The surface this antibody covers is a strongly acidic stretch of helix and loop, with an exposed phenylalanine and two histidines beside it and a few basic residues at its rim. It belongs to a PTS EIIA type-4 domain-containing protein from Gemmatimonadota. Every structure and outcome described here is computed; no experiment has checked any of it.

The target chain: MTHLKGVVVAHAGLAAAMIAAAEQIAGSDSGLVAVSNVDCDRGTLEEKITVAVGDASAIVFIDMPSGSCLVAAMRRLGERQGVRVVTGVNLAMLVEFIFHRDGEPDEVAEHIAAVGARAVAAR

The starting antibody, as its VH and VL domains: VH: QVQLVETGGGLVQPGGSLRLSCEASEIIISSYAMTWVRQAPGKGLEWVSLIYRRGKTQLSDSLKGRFTVSRDNSKNTMNLEMNSLRAGDTAVYYCARNAKISPYLMDVWGQGTTVTVSS VL: AIQLTQSPSSLSASVGDRVTITCQATHDIRNMLNWYQQKPGKAPKLLIYDSTILQTGVPSRFSGSGFGTTFTFTISSLQPEDIATYFCHQYIGSSRIFGPGTKVEIK

The two are predicted to dock like this:
């Protein structure tokens, strides 16, 4: 059974903190890897993302819907088969990812994006 | 209006083989994940198999090695090849389309085709 | 392996009655549970997904709730066209299991 890798690309320590929270909520290992933009120019960030994904089927989560993290991911992975990019990552998305690692990137990314959007509401 | 039509059902002896086809209209099935579900007479629904958009497949653990799911893009069909058939495989077989927003939802279903395994 | 049970296995009710069906899972499946309707002689139809979300075009008298191991499906006012068997379906991980079904009839 092939397991999806998840790569969370975010500012500062946000990726690692979100992964820790998602693992606590799910009660399990996640298959998520953190990439921070700290001390990165765009080329360095692109390389870190590429290394983190490796040859795997993967979902790359980006903290913001625009900006350097997204640009770096799309430059290296925008056309790559077996990799999908999901922006505006929230904790609901990461928890959902943990339970759907046996699926395929196209289907799982679309599902997770829908889950994340439903998690956002003004109360 | 999207339709799915299953064909290929019939009477077959135990140990025999059968090939079911699901033809779609108004959609290109290679743009969707697709599922087979079966229902034995008077019984509930049983998931059989899934084929993802890029062609990877998943089968029920109890059916691995006997059943194979595939897609023929030139005919816009999904197929289920069933070998080493047993009486317990007697059922109505449905094909279903998995939704784009979640591959875990079967949002369009065919009318089913009946397979009877009997000596 | 995850197993699902449904209760009751069958019920009869009058038009206008509130109908409630329960689905129980042996393991925590979070909200990863759907509800399907199968009218006699017909293919199943998706009504509710991810425990609570109504599929497009499904009447608002249908609703679902639950998280974890216990899920409820409700018809707020039973109509003649709701005669059917109702199945829960879970999809956590690589598992794909339907419940045994609940048959709903009119008195």
């Amino acid at each position: 059974m092939t397991h999806l890798k998840g790569v969370v690309v975010a500012h500062a320590g946000l990726a690692a903190a979100m992964i820790a929270a998602a693992e606590q909520i799910a009660g399990s290992d996640s298959g998520l890897v953190a990439v921070s933009n700290v001390d990165c120019d765009r080329g360095t960030l692109e390389e870190k993302i590429t290394v983190a994904v490796g040859d795997a089927s993967a979902i790359v989560f980006i903290d913001m819907p625009s900006g350097s993290c997204l640009v770096a991911a799309m430059r290296r992975l925008g056309e790559r088969q077996g990799v999908r990019v999901v922006t505006g990552v929230n904790l609901a998305m990461l928890v959902e990812f943990i339970f759907h690692r046996d699926g395929e990137p196209d289907e799982v990314a679309e599902h997770i994006a829908a889950v994340g959007a439903r998690a956002v509401a003004a109360r | 209006q999207v339709q799915l039509v299953e064909t290929g059902g019939g009477l077959v002896q135990p140990g025999g083989s059968l090939r079911l086809s699901c033809e779609a209209s108004e959609i290109i099935i290679s743009s969707y994940a697709m599922t087979w579900v079966r229902q034995a007479p008077g019984k509930g629904l049983e998931w059989v198999s899934l084929i993802y958009r890029r062609g990877k497949t998943q089968l029920s653990d109890s059916l691995k090695g006997r059943f194979t799911v595939s897609r023929d893009n030139s005919k816009n069909t999904m197929n289920l090849e069933m070998n080493s058939l047993r009486a317990g495989d007697t059922a109505v077989y449905y094909c279903a389309r998995n939704a784009k927003i979640s591959p875990y939802l079967m949002d369009v279903w065919g009318q089913g085709t009946t397979v009877t395994v009997s000596s | 392996a995850i197993q699902l049970t449904q209760s009751p296995s069958s019920l009869s009710a009058s038009v206008g009655d509130r109908v409630t069906i329960t689905c129980q899972a042996t393991h925590d499946i979070r909200n990863m549970l759907n509800w399907y309707q199968q009218k006699p002689g017909k293919a199943p139809k998706l009504l509710i997904y991810d425990s609570t979300i109504l599929q497009t075009g499904v009447p608002s008298r249908f609703s679902g709730s639950g998280f974890g191991t216990t899920f409820t499906f409700t018809i707020s006012s039973l109509q003649p066209e709701d005669i059917a068997t109702y199945f829960c379906h879970q999809y956590i991980g690589s598992s794909r299991i339907f419940g045994p079904g609940t048959k709903v009839e009119i008195k």

Residues are numbered sequentially along each chain, not by an antibody scheme. In the starting model, VH covers the acidic side. Its Arg53 pairs with target Glu107 and Glu110, Arg54 with Asp106, and Lys56 with Glu104, while Ser102, Pro103 and Tyr104 meet His111. VL surrounds Phe99 with Arg30, Met32, Ile92 and Gly93, and its Asp50 pairs with target Arg118.

Gain, loss or no change in predicted binding from VH p.Tyr52Phe, p.Ile101Gly and p.Tyr104Gln together? Tyr52 packs on target Glu104 and Glu107, Tyr104 packs on His100 and His111, and Ile101 only grazes the helix near Glu110. A large predicted loss. The model offers no pose reliable enough to show new contacts. The set removes a hydroxyl, an aliphatic side chain and an aromatic ring, so lost packing is a plausible cause, but the three can't be separated.

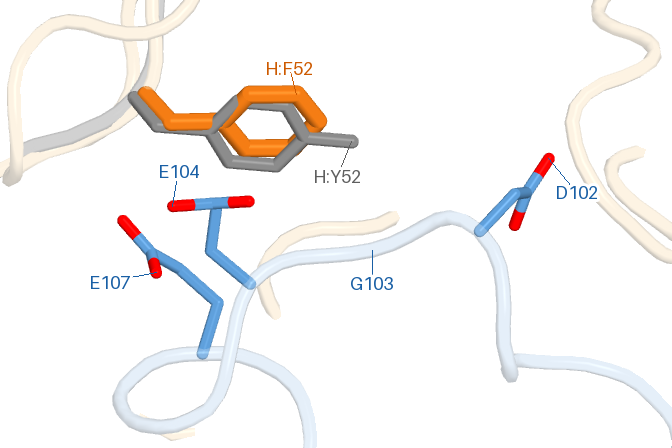
VH p.Tyr52Phe, with the old side chain in gray, the new one in orange and target residues Asp102, Gly103, Glu104 and Glu107 in blue. Throughout, dashed lines are the polar contacts of just the one model drawn; some don't hold up in repeat predictions, and the text doesn't count them.

Would VH p.Lys100Tyr with VL p.Gly93Asn be expected to damage the interface? Lys100 sits at the edge of target Glu110, and Gly93 shares a backbone-to-backbone hydrogen bond with Phe99. Yes, predicted binding suffers badly. Again no dependable pose emerges. Losing a positive charge near an acidic residue may contribute, though the pair doesn't show which substitution matters more.

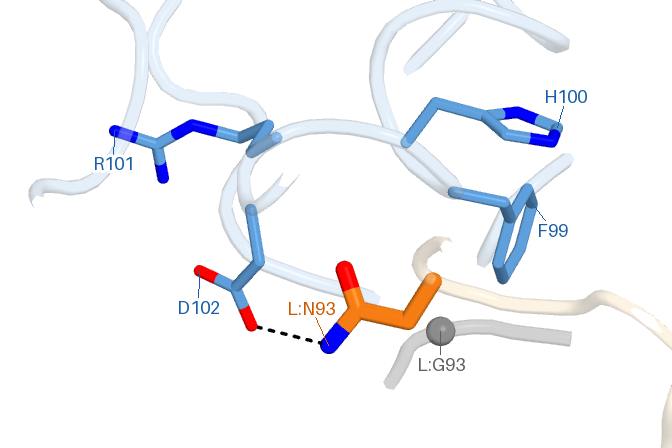
VL p.Gly93Asn beside target residues Phe99, His100, Arg101 and Asp102.

With VH p.Ala33Leu and VL p.Asp50Gly, would the binder be predicted to hold the target more firmly? Ala33 lightly touches target Glu107, while Asp50 forms the salt bridge with Arg118. No, far less firmly. Leu33 now packs on Glu107, but Gly50 reaches nothing. Elsewhere, Arg53 loses its hold on Asp106, and Ser94 its backbone hydrogen bond to Asp102. The missing salt bridge is a likely part of the cost.

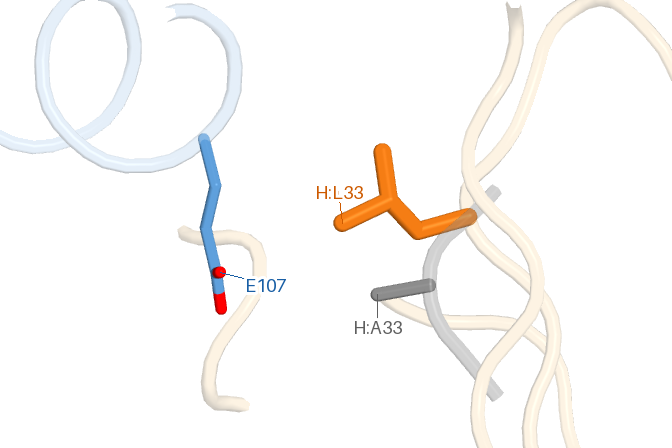
VH p.Ala33Leu beside target residue Glu107.

Relative to the working design, still the starting antibody, is the variant with VH p.Arg54Gln and p.Ile101Leu predicted to be a tighter or a looser binder? Arg54 has its salt bridge with target Asp106; Ile101 makes only light contact with Glu110, His111 and Ala114. Much looser. Gln54 keeps a hydrogen bond to Asp106, and Leu101 gains a backbone-to-backbone one with His111. Glutamine carries no charge, so it probably makes a weaker partner for aspartate, although leucine's share remains unknown.

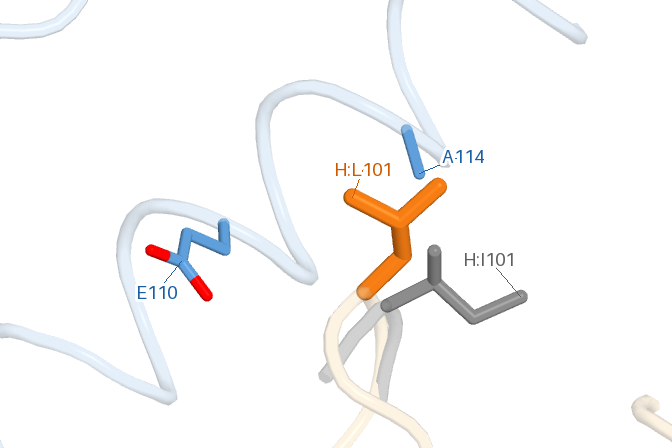
VH p.Ile101Leu beside target residues Glu110 and Ala114.

What does the model predict from VH p.Ile101Pro with VL p.Asn31His and p.Ile92Phe: gain, loss or no change? Ile101 has the same light contacts, Asn31 has no steady one, and Ile92 packs on target Phe99. A gain, and all three substitutions carry forward. Pro101 packs on Glu110 and Ala114 and shares a backbone-to-backbone hydrogen bond with His111. His31 hydrogen-bonds to Glu96, and Phe92 stays on Phe99, where an aromatic partner plausibly suits the ring. Ser94 loses its hydrogen bond to Asp102. The credit belongs to the group.

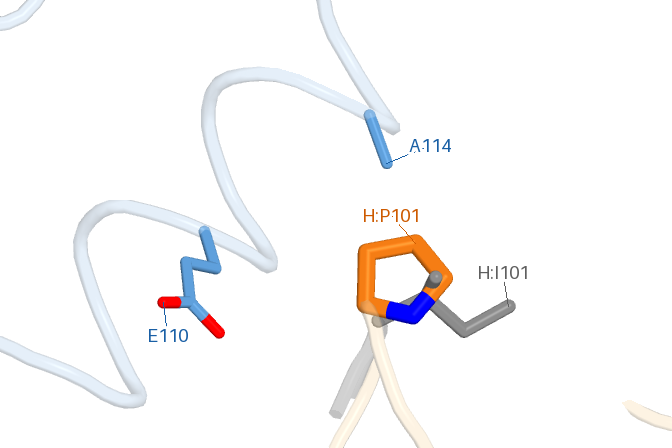
VH p.Ile101Pro beside target residues Glu110 and Ala114.

Can you tell whether VH p.Lys56Glu with VL p.Arg30Met is likely to harm this interface? Lys56 forms a salt bridge with target Glu104, and Arg30 packs on Phe99. Yes, predicted binding falls steeply. Met30 packs on both Val95 and Phe99, but Glu56 now sits close to Glu104. Two negative charges facing each other are the likelier problem.

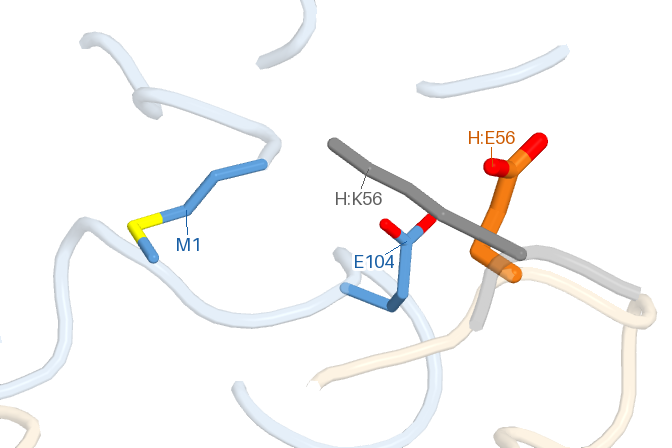
VH p.Lys56Glu beside target residues Met1 and Glu104.

Would VH p.Tyr104Asn, VL p.Tyr91Thr and VL p.Phe92Leu give a firmer predicted grip? Both tyrosines pack on target His100 and His111, and Phe92 packs on Phe99. No, a much weaker one. No trustworthy pose is available, so the new contacts stay unknown. All three substitutions remove an aromatic ring from a surface rich in rings, which probably costs packing.

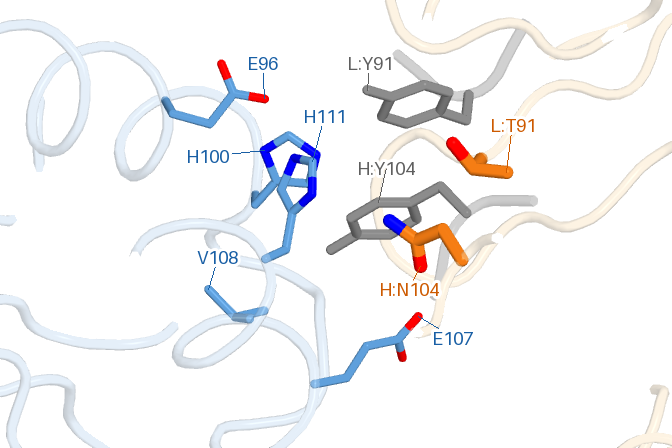
VH p.Tyr104Asn and VL p.Tyr91Thr beside target residues Glu96, His100, Glu107, Val108 and His111.

Next to the working design, is the antibody with VH p.Tyr52Pro and p.Ser102Ala predicted to bind more tightly or more loosely? Tyr52 packs on target Glu104 and Glu107, and Ser102 hydrogen-bonds to His111. Far more loosely. The model does not settle on a pose. Alanine's side chain cannot form the serine's hydrogen bond, and proline lacks tyrosine's ring; either change could contribute.

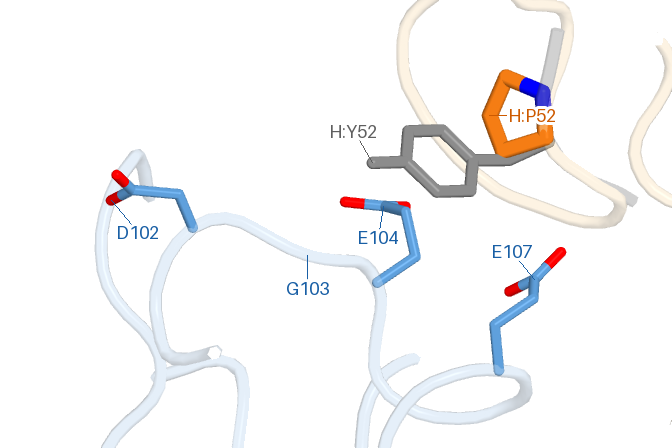
VH p.Tyr52Pro beside target residues Asp102, Gly103, Glu104 and Glu107.

Gain, loss or no change expected from VH p.Ser102Leu plus p.Pro103Met? Ser102 has that hydrogen bond to target His111, and its neighbor Pro103 packs on Glu107 and His111. A large predicted loss, once more without a readable pose. Leucine is bulkier than serine and has no polar group to offer the histidine, a plausible cause that the paired change can't confirm.

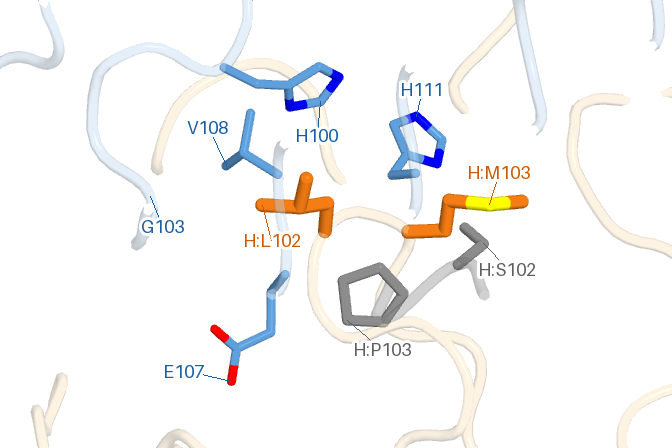
VH p.Ser102Leu and p.Pro103Met beside target residues His100, Gly103, Glu107, Val108 and His111.

Does VL p.Gly93Arg, on its own, look likely to damage the interface? Gly93 contributes its backbone-to-backbone hydrogen bond with target Phe99. No, predicted binding improves, and Arg93 joins the working design. The hydrogen bond disappears from the model, as does Tyr91's packing on His111, but the arginine packs on Phe99. Its long side chain probably covers the ring in a way glycine cannot.

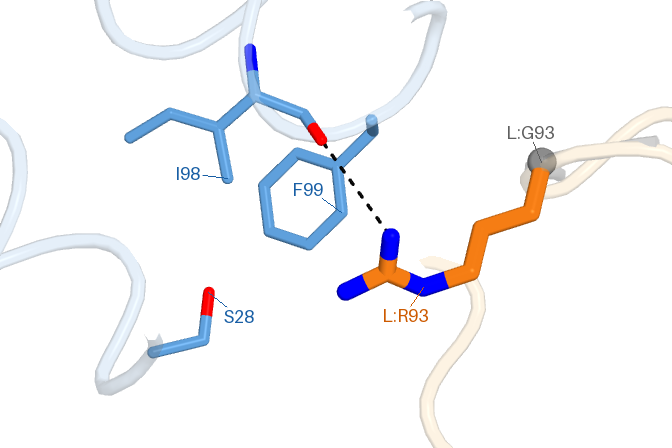
VL p.Gly93Arg beside target residues Ser28, Ile98 and Phe99.

Do VL p.Met32Tyr, p.Ser94Arg and p.Ser95Thr together make for a firmer predicted hold? Met32 packs on target Phe99 and His100, Ser94 only brushes Asp102, and Ser95 touches nothing steadily. No, a less firm one. Yet Tyr32 adds a hydrogen bond to Glu96, and Arg94 a salt bridge with Asp102. On the VH side, Tyr52 drops Glu104 and Arg53 stops packing on Asp106. These mixed contacts don't clearly explain the loss.

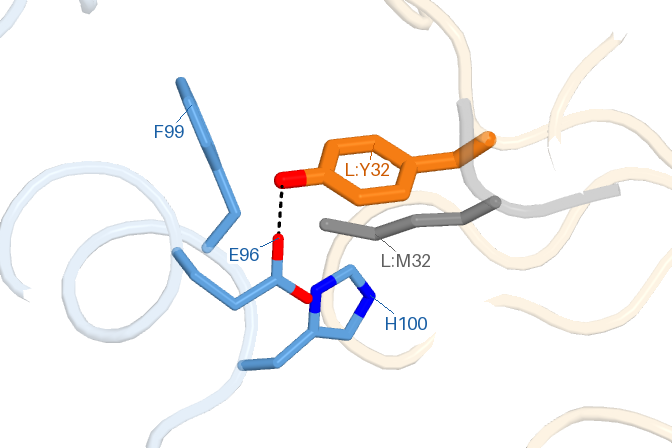
VL p.Met32Tyr beside target residues Glu96, Phe99 and His100.

Is the VH p.Arg53Trp variant predicted to be tighter or looser than the working design? Arg53 makes salt bridges with target Glu107 and Glu110, its side chain hydrogen-bonds to the backbone of Asp106, and its own backbone hydrogen-bonds to Glu107. Much looser. Trp53 packs on all three acidic residues, but Pro101 loses its contacts with Glu110, His111 and Ala114. With no other substitution involved, the likely reason is that tryptophan has no charge to offer this acidic patch.

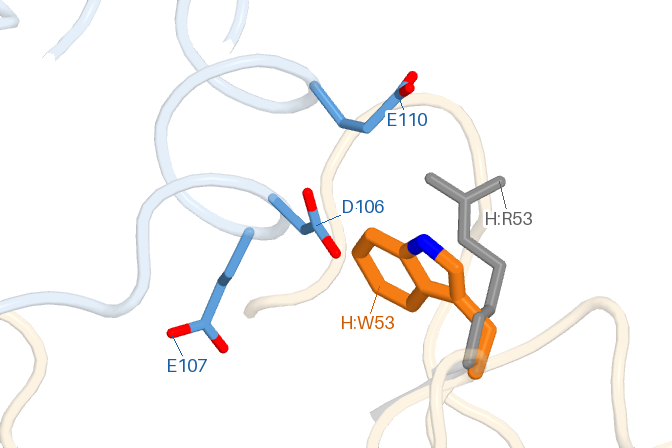
VH p.Arg53Trp beside target residues Asp106, Glu107 and Glu110.

What change in predicted binding follows from VH p.Lys100Arg with VL p.Met32Tyr? Lys100 lies beside target Glu110 without gripping it, and Met32 packs on Phe99 and His100. A gain, and both substitutions stay. Arg100 packs on Glu110 and forms a salt bridge with it, while Tyr32 packs on Glu96, Phe99 and His100 and hydrogen-bonds to Glu96. The backbone pairing between Arg93 and Phe99 returns, though His31 lets go of Glu96. Added charge pairing and a polar aromatic ring both plausibly help, in unknown proportion.

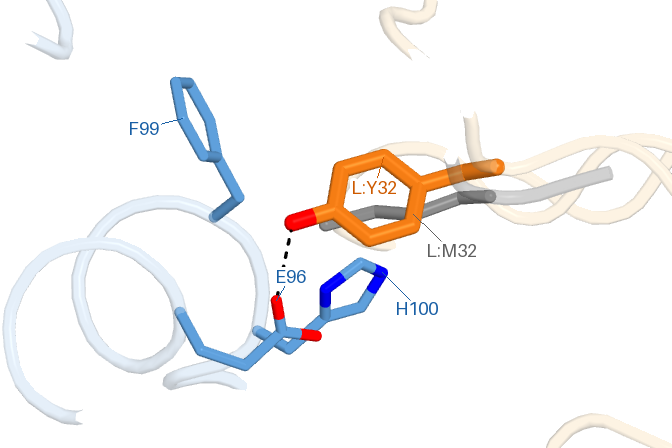
VL p.Met32Tyr beside target residues Glu96, Phe99 and His100.

Would VL p.Tyr32Ile be expected to weaken this interface? Tyr32 has the contacts just described with target Glu96, Phe99 and His100. Yes, severely. Ile32 only skims Phe99 and His100, and although His31 regains its hydrogen bond to Glu96, that doesn't rescue the prediction. This single substitution suggests that the tyrosine's ring and hydroxyl matter here.

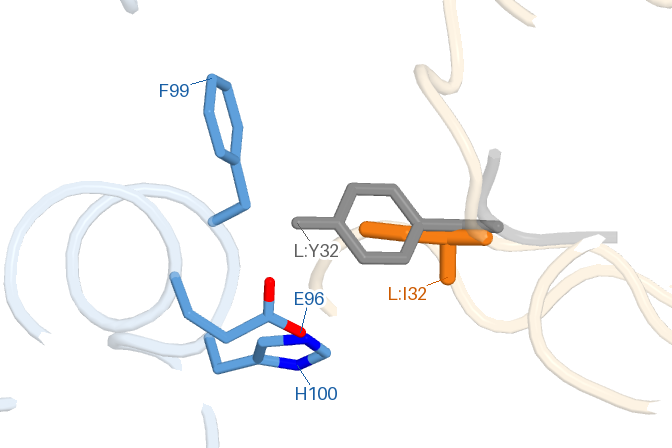
VL p.Tyr32Ile beside target residues Glu96, Phe99 and His100.

The best design overall therefore carries VH p.Lys100Arg and p.Ile101Pro, with VL p.Asn31His, p.Met32Tyr, p.Ile92Phe and p.Gly93Arg. It is predicted to bind far better than the starting antibody.

The final VH and VL domains: VH: QVQLVETGGGLVQPGGSLRLSCEASEIIISSYAMTWVRQAPGKGLEWVSLIYRRGKTQLSDSLKGRFTVSRDNSKNTMNLEMNSLRAGDTAVYYCARNARPSPYLMDVWGQGTTVTVSS VL: AIQLTQSPSSLSASVGDRVTITCQATHDIRHYLNWYQQKPGKAPKLLIYDSTILQTGVPSRFSGSGFGTTFTFTISSLQPEDIATYFCHQYFRSSRIFGPGTKVEIK

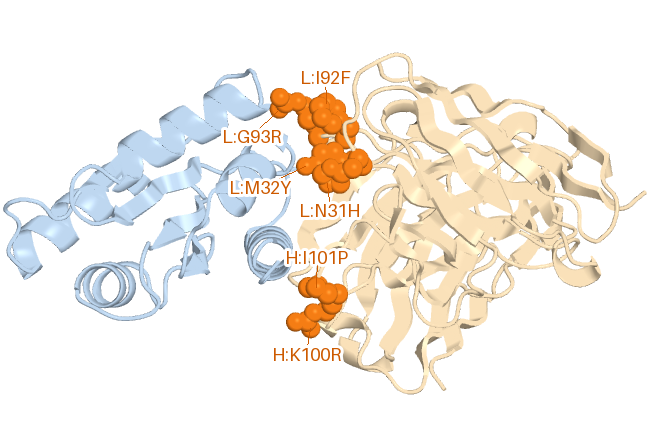
The whole final complex, with the target in pale blue, the binder in pale orange and the side chains that differ from the start as orange spheres.

What does this target want from a binder? The predictions favor positive charge over its acidic helix and loop. The clearest case is VH Arg53, where even a large aromatic replacement fails. Arg54, Lys56 and Arg100 fit the same pattern, though their substitutions were always tested in company. Around Phe99 and His100, VL position 32 favors tyrosine clearly over isoleucine, and position 93 favors arginine over glycine. Phenylalanine at VL 92 and tyrosines at VH 52, VH 104 and VL 91 also look worth keeping, with less certainty. Near His111, the predictions favor VH Pro101, Ser102 and Pro103, again from combined changes. VL Asp50 looks useful as the acidic partner for Arg118. The things to avoid are negative charge facing Glu104, neutral replacements for the key arginines, and the loss of aromatic rings around Phe99 and the histidines.